The binder covers a mostly helical surface of an HPt domain-containing protein from Agaricomycetes. Aromatic and aliphatic side chains lie there among small glycines, alanines and serines, along with a histidine and several charged residues.

Target sequence: MPRCVRAPSPAPADSCLTHVPCPQADPSETIDIETFHQILDLDEDDTHDFSKGMAWAYFTQASTTFTEMDEAYTKKDLAKLSSLGHFLKGSSAALGVAKVQATCEQIQHYGQLRDEESGTDLTEDVALERIGALLARVKKDYVVAEAWLKKWYAENSVPGEDDEDA

Starting minibinder, 85 residues: SYDFRRRVEADEGFFNFVRSMYELAGRNKRKLQFVKGEAQGHLVILRALLARIKANPAPDSAELIRRVEELIRQAEEMIREIDAN

Here is the predicted structure of the unmutated complex.
């Protein structure tokens, strides 16, 4: 765990700002607002071109990854599923897509035949059954996250007829 | 058998995501420092993966080692480019 440095998931006690202080009280905890606001702070103006570009790149990579996960699941390729979970976990963490990140971590560990919560090993059949449910859940969580991010930028990004950086 | 190939493929995908962020950062120093942090974090993961592959020989280890070493070189070059600005 200490060697996984892709936007670690801190759990500060003062995350009471989860009442969505900056963006409005939109959907659930699909987005880690603190992480998302740190990304927004990198933007130079209200076009939000940098963070928006990151979000759209993530959408493309996530879509490709889900296609590959479906193919790996059909082939019962647990190692591929674990690796794809590892990848999407890292990408999700970078943008604060917290529910997708958490589910991808579960897929990663179950693909290694490990249940980290109980500290036990799984058989292949149990791991595949659980991953199948997680794949359905992660796609639903992703659709919510994608919709949330797209709505946020639609409501909060002014058109860019900005300065020289455009 | 544990499939280091899948792990390497996943890390190649993540590095492409980091490179996309680098291209979007342009010359903006704050954005470049964010991208540098992501690249540095990925380097830690890549170096650990390289050590694990070397410790667990398999028929495709030489190919996978070359691919991980290439990712490491690209991440280090990106960091040097950012530091040069």

All structures and outcomes here are computed rather than measured, with each binding change reflecting how a model rates the variant's predicted interface. Every edit is made to the parent, meaning the best binder so far.

## Variant 1: R6E

What does R6E, a charge reversal in the binder's first helix, do?

Prediction: It makes no appreciable difference, and the parent stays. Neither design is placed reliably on the target, so there are no contacts to interpret.

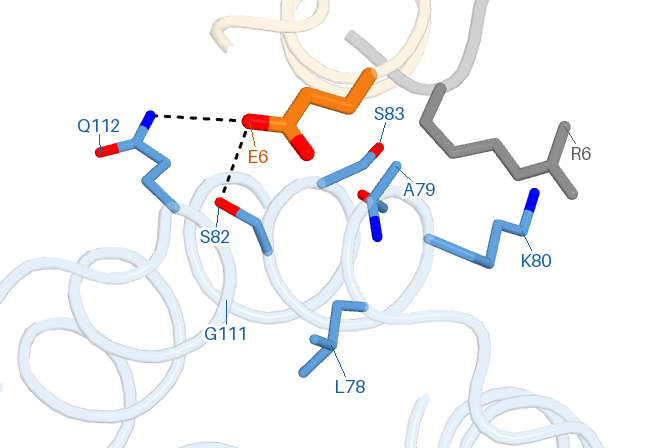
R6E, with the old side chain gray, the new one orange and target residues, including Ala79, Lys80 and Ser83, blue. Each close-up shows one of several predicted models, with close polar atoms joined by dashes; some don't hold up in repeat predictions, and the text doesn't count them.

## Variant 2: K31M

What if K31M removes a positive charge from the second helix?

Prediction: The variant comes out behind and is dropped. With the binding arrangement uncertain both before and after, the cause is unclear.

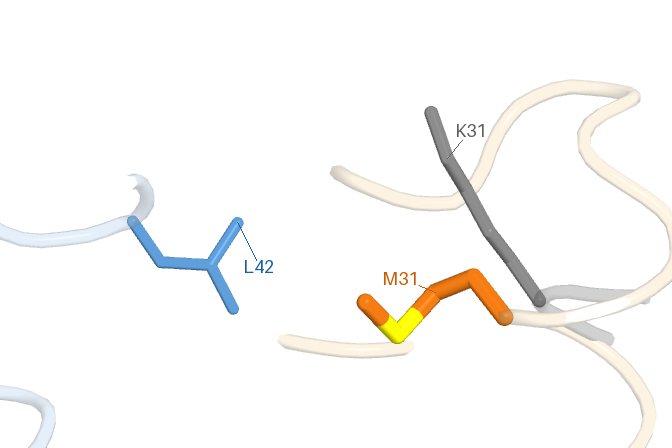
K31M near target Leu42, with the old binder overlaid on the new pose.

## Variant 3: F14A

How does the binder fare when F14A removes a ring from its first helix?

Prediction: It performs about like the parent, which is retained. Neither docks convincingly, so this says little about the ring's value in a formed interface.

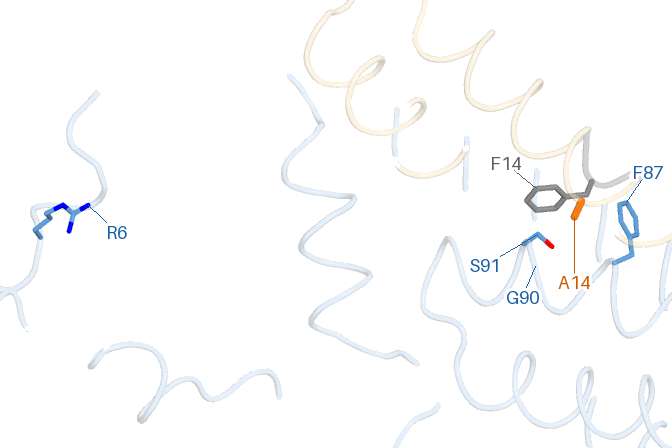
F14A with target Arg6, Phe87, Gly90 and Ser91.

## Variant 4: I45T

What follows when I45T puts a smaller, polar residue in the second helix?

Prediction: The variant far outperforms the parent in silico and replaces it. The binder now takes a well-defined position, although its Thr45 only grazes target His86. So slight a contact does not explain so large a gain.

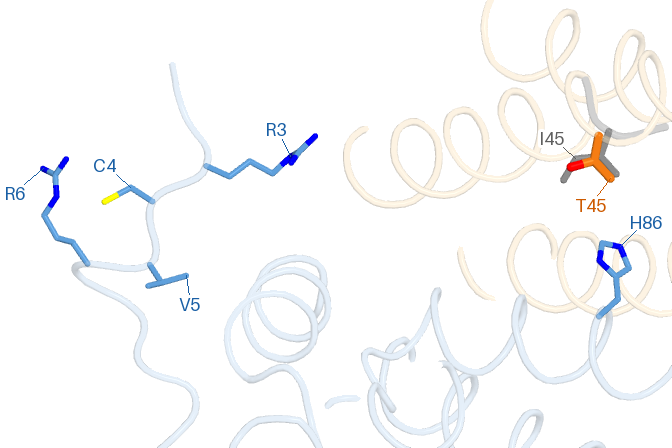
I45T with target Arg3, Cys4, Val5, Arg6 and His86.

## Variant 5: F17A

What does F17A do by trimming another first-helix ring to a methyl group?

Prediction: It is expected to hurt badly and is not kept. Binder Phe17 rests against target Ala57, Tyr58, Gln61 and Ser91. Alanine makes no stable contact, and the binder docks differently, suggesting that the ring anchors this helix.

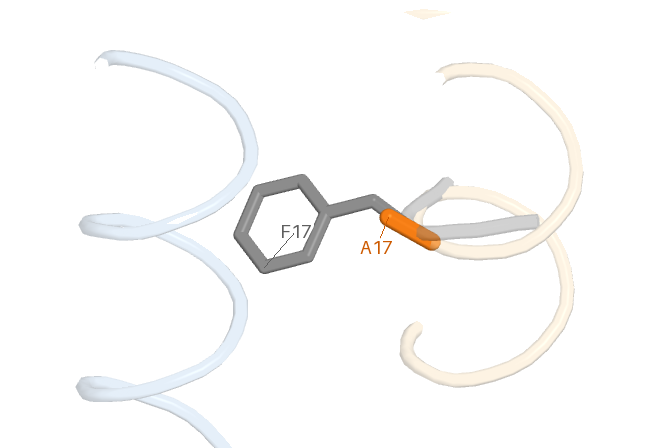
F17A, with the old binder overlaid on the new pose and no target residue near enough to draw.

## Variant 6: M21W

Does the added bulk of M21W in the first helix matter?

Prediction: The edit is tolerated, but the parent stays. Binder Met21 lies against target Met54. Tryptophan keeps that contact and reaches target Ala94, while a backbone hydrogen bond between binder Arg6 and target Ser83 disappears. Either hydrophobic side chain seems to fit.

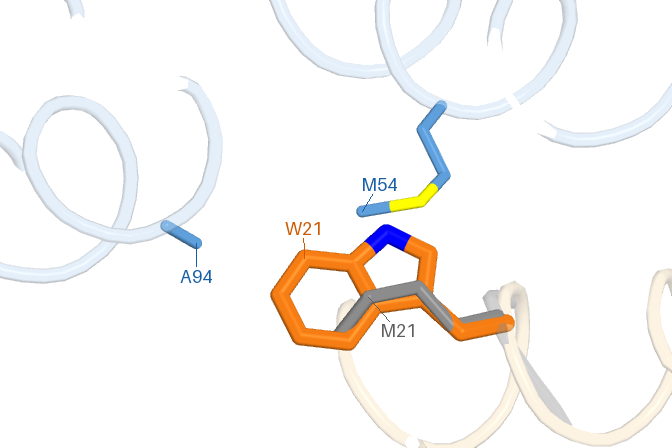
M21W with target Met54 and Ala94.

## Variant 7: F17K

What happens when F17K exchanges the ring for a flexible, charged chain?

Prediction: The variant underperforms, so binder Phe17 remains. The binder adopts another orientation, with lysine merely brushing target Trp56 and Ala57. A slender, charged side chain probably cannot reproduce the ring's broad contact around target Tyr58.

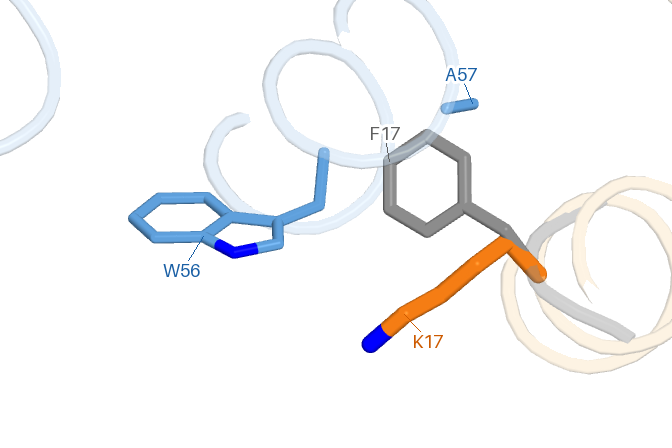
F17K with target Trp56 and Ala57, the old binder superimposed on the new pose.

## Variant 8: D11E

How much changes when D11E lengthens a first-helix acid by one carbon?

Prediction: The variant falls far behind and is discarded. Binder Asp11 hydrogen-bonds to target His86, whereas the glutamate version has no dependable placement. Since the charge is unchanged, the likely issue is reach, as hydrogen bonds need precise geometry.

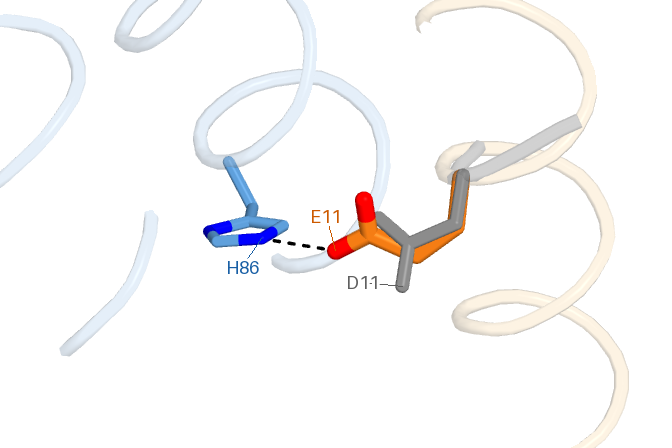
D11E with target His86.

## Variant 9: L24V

What comes of L24V, which shortens a hydrophobic side chain late in the first helix?

Prediction: The edit is severely damaging, and leucine stays. Binder Leu24 nestles against target Phe50, Gly53 and Met54, but with valine the docking becomes uncertain. Valine may be too short to fill the space over the glycine, and it also favors helices less.

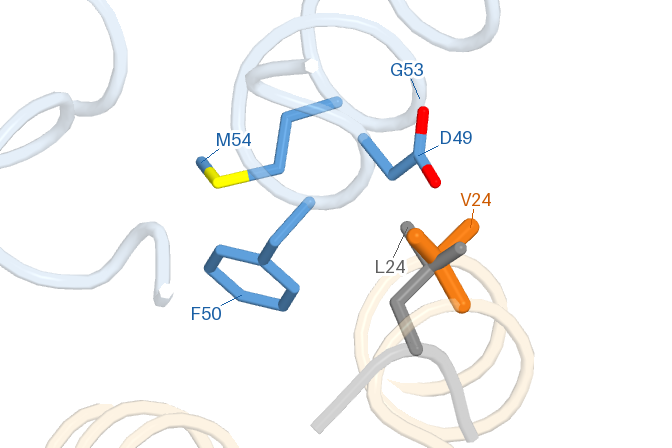
L24V with target Asp49, Phe50, Gly53 and Met54.

## Variant 10: E38M

What if E38M makes a second-helix acid hydrophobic?

Prediction: The variant underperforms by a wide margin and is set aside. Both side chains only skim target Ala94, yet the binder shifts. Its Phe17 gains contact with target Met54, its Asn28 leaves target Glu44, and its Arg7 loses a backbone hydrogen bond with target Ser83. The cost may come from this shift, which the local contact does not explain.

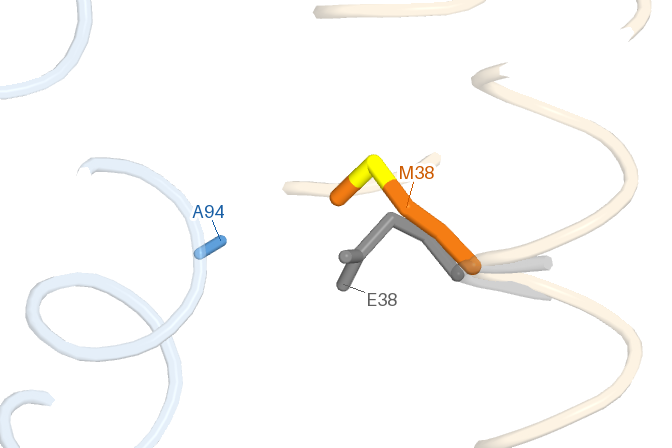
E38M with target Ala94.

## Variant 11: R6L

How does R6L, an uncharged replacement early in the first helix, compare?

Prediction: It comes out ahead and becomes the parent. Binder Arg6 forms a salt bridge with target Asp77 but sits near the like charge of target Lys80. Leucine keeps the packing against target Ala79 and Lys80, while binder Tyr2 settles onto target Asp77 and Ala79, hydrogen-bonding to the aspartate.

These gains and reduced repulsion plausibly outweigh losing the salt bridge and the backbone hydrogen bonds between binder positions 6 and 7 and target Ser83. R6E also removes the positive charge, but in a binder with no settled interface to benefit.

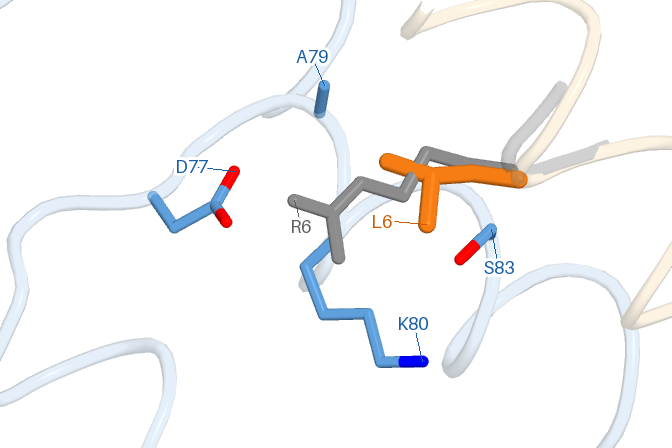
R6L with target Asp77, Ala79, Lys80 and Ser83.

## Variant 12: K31Q

What does K31Q do by placing a neutral amide in the second helix?

Prediction: It comes out about level and is not adopted. Binder Lys31 lies along target Leu42, Glu44 and Phe50, forming a salt bridge with the glutamate. Glutamine still meets Leu42 and Phe50 and hydrogen-bonds to the Leu42 backbone, perhaps offsetting the lost bridge. Target Ser83 trades contact with binder Ala10 for a backbone hydrogen bond with binder Leu6.

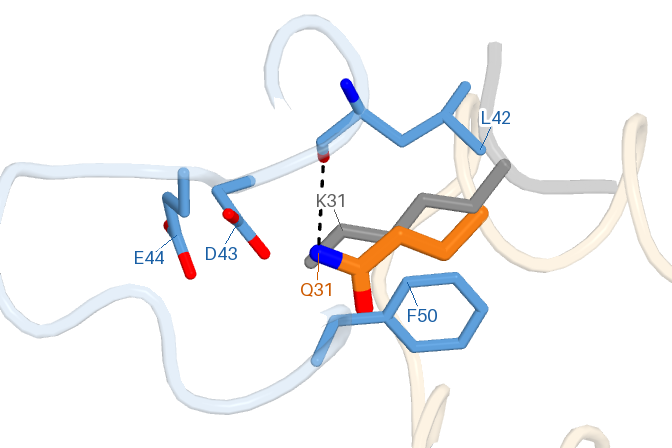
K31Q with target Leu42, Asp43, Glu44 and Phe50.

## Variant 13: G13R

What results when G13R adds a long, basic side chain to the first helix?

Prediction: The edit is highly advantageous and is carried forward. Binder Gly13 hardly reaches target Phe87, while arginine lies against that ring and forms a salt bridge with target Glu68. Both contacts probably contribute, and replacing glycine may also steady the helix.

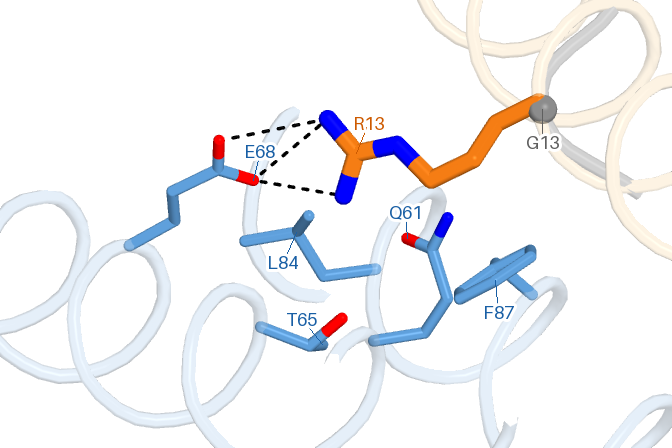
G13R with target residues including Glu68 and Phe87.

## Variant 14: A10I

How does the interface respond when A10I enlarges a small first-helix residue?

Prediction: The variant trails the parent badly, so alanine stays. Binder Ala10 sits against target Ser83, and isoleucine also reaches target Phe87. However, the binder moves: its Arg7 and Asp11 lose their hold on target His86, and its Phe14 leaves target Gly90. The extra bulk seems to wedge the helix out of place.

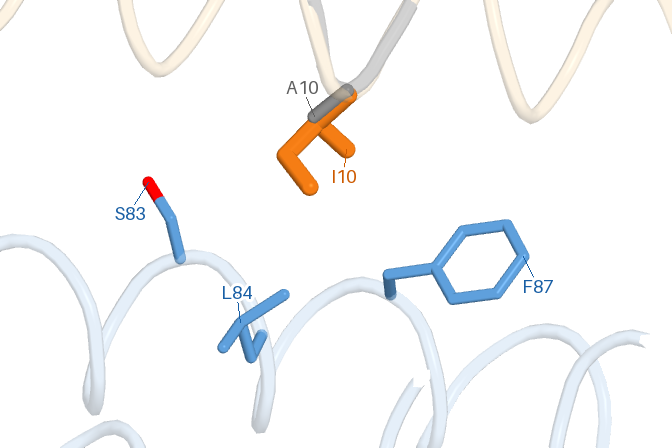
A10I with target Ser83, Leu84 and Phe87, the old binder overlaid on the new pose.

## Variant 15: F17R

What about F17R, which replaces the ring with a long chain ending in a flat, charged group?

Prediction: It is expected to hurt greatly and is rejected. Arginine hydrogen-bonds to target Gln61 and still meets Ser91, but gives up target Ala57 and Tyr58. Binder Ala10, Phe14 and Leu24 also lose contacts, though binder Leu6 gains a backbone hydrogen bond with target Ser83. Together with alanine and lysine, this suggests that the site favors a large nonpolar group.

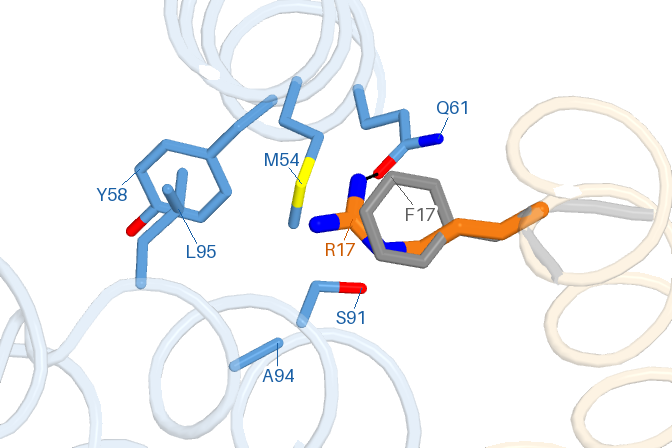
F17R with target residues including Tyr58, Gln61 and Ser91, the old binder superimposed on the new pose.

## Variant 16: A25I

What does A25I do by adding a branched side chain near the end of the first helix?

Prediction: The edit is heavily damaging and is left out. Binder Ala25 is only just in contact with target Phe50, and with isoleucine the binder has no reliable placement. Crowding is possible, but the contacts do not establish it.

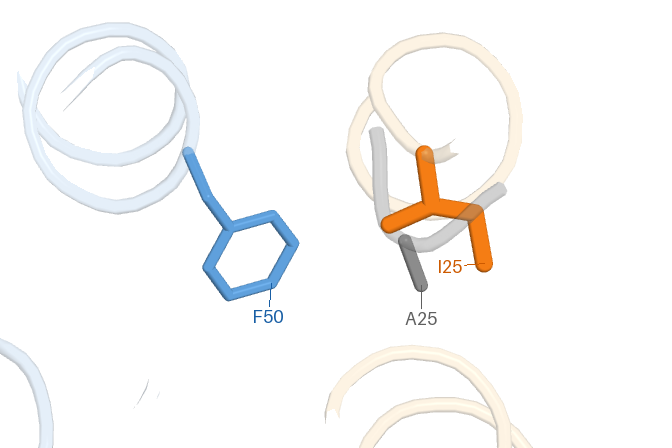
A25I with target Phe50.

## Variant 17: L6Y

What changes when L6Y brings a ring and a hydroxyl to the first helix?

Prediction: The variant roughly ties in silico, and leucine remains. Tyrosine keeps the contacts with target Ala79 and Lys80 and adds packing and a hydrogen bond to target Asp77. Binder Arg7 regains its backbone bond with target Ser83, but binder Tyr2 and Leu24 lose packing against target Asp77 and Met54, respectively. The gains and losses appear to cancel.

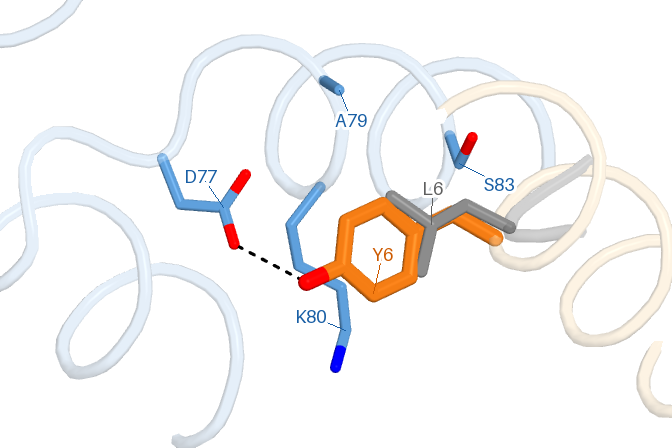
L6Y with target Asp77, Ala79, Lys80 and Ser83.

## What does this target want from a binder?

The best design carries I45T, R6L and G13R and comes out far ahead of the start in the prediction, with a confidently modelled interface.

Final sequence: SYDFRLRVEADERFFNFVRSMYELAGRNKRKLQFVKGEAQGHLVTLRALLARIKANPAPDSAELIRRVEELIRQAEEMIREIDAN

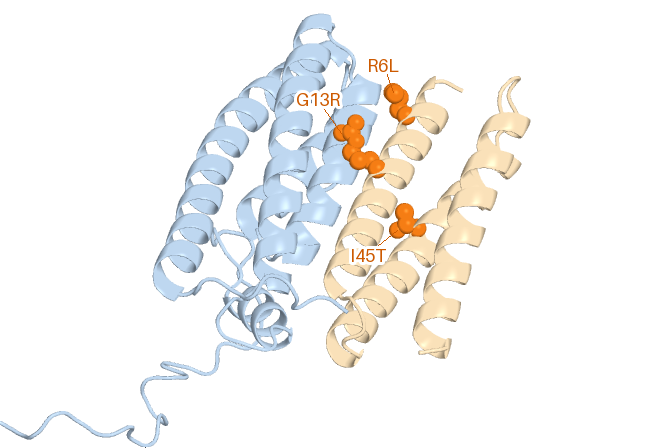
The final complex, with the target pale blue, the binder pale orange and the side chains changed by R6L, G13R and I45T as orange spheres.

The predictions favor a hydrophobic face on the binder's first helix: aromatic Phe17 against target Ala57, Tyr58 and Ser91, Leu24 against target Phe50, Gly53 and Met54, and methionine or tryptophan at position 21. Binder Phe14 and Phe34 add packing around target Phe87 and Phe50, respectively, though no variant tests them in a settled interface.

Around this face, the favored binder has a short acid, Asp11, for target His86 and a long base, Arg13, for target Glu68 and Phe87. Leucine or tyrosine suits position 6 beside target Lys80, and lysine or glutamine suits position 31 beside target Leu42. Threonine is strongly preferred to isoleucine at binder position 45, and glutamate to methionine at 38, for reasons their own contacts leave open.

The predictions argue against making binder position 17 small or positively charged, shortening Leu24, lengthening Asp11, or enlarging Ala10 or Ala25 to isoleucine. An added contact is not expected to help if it pulls the rest of the interface out of place.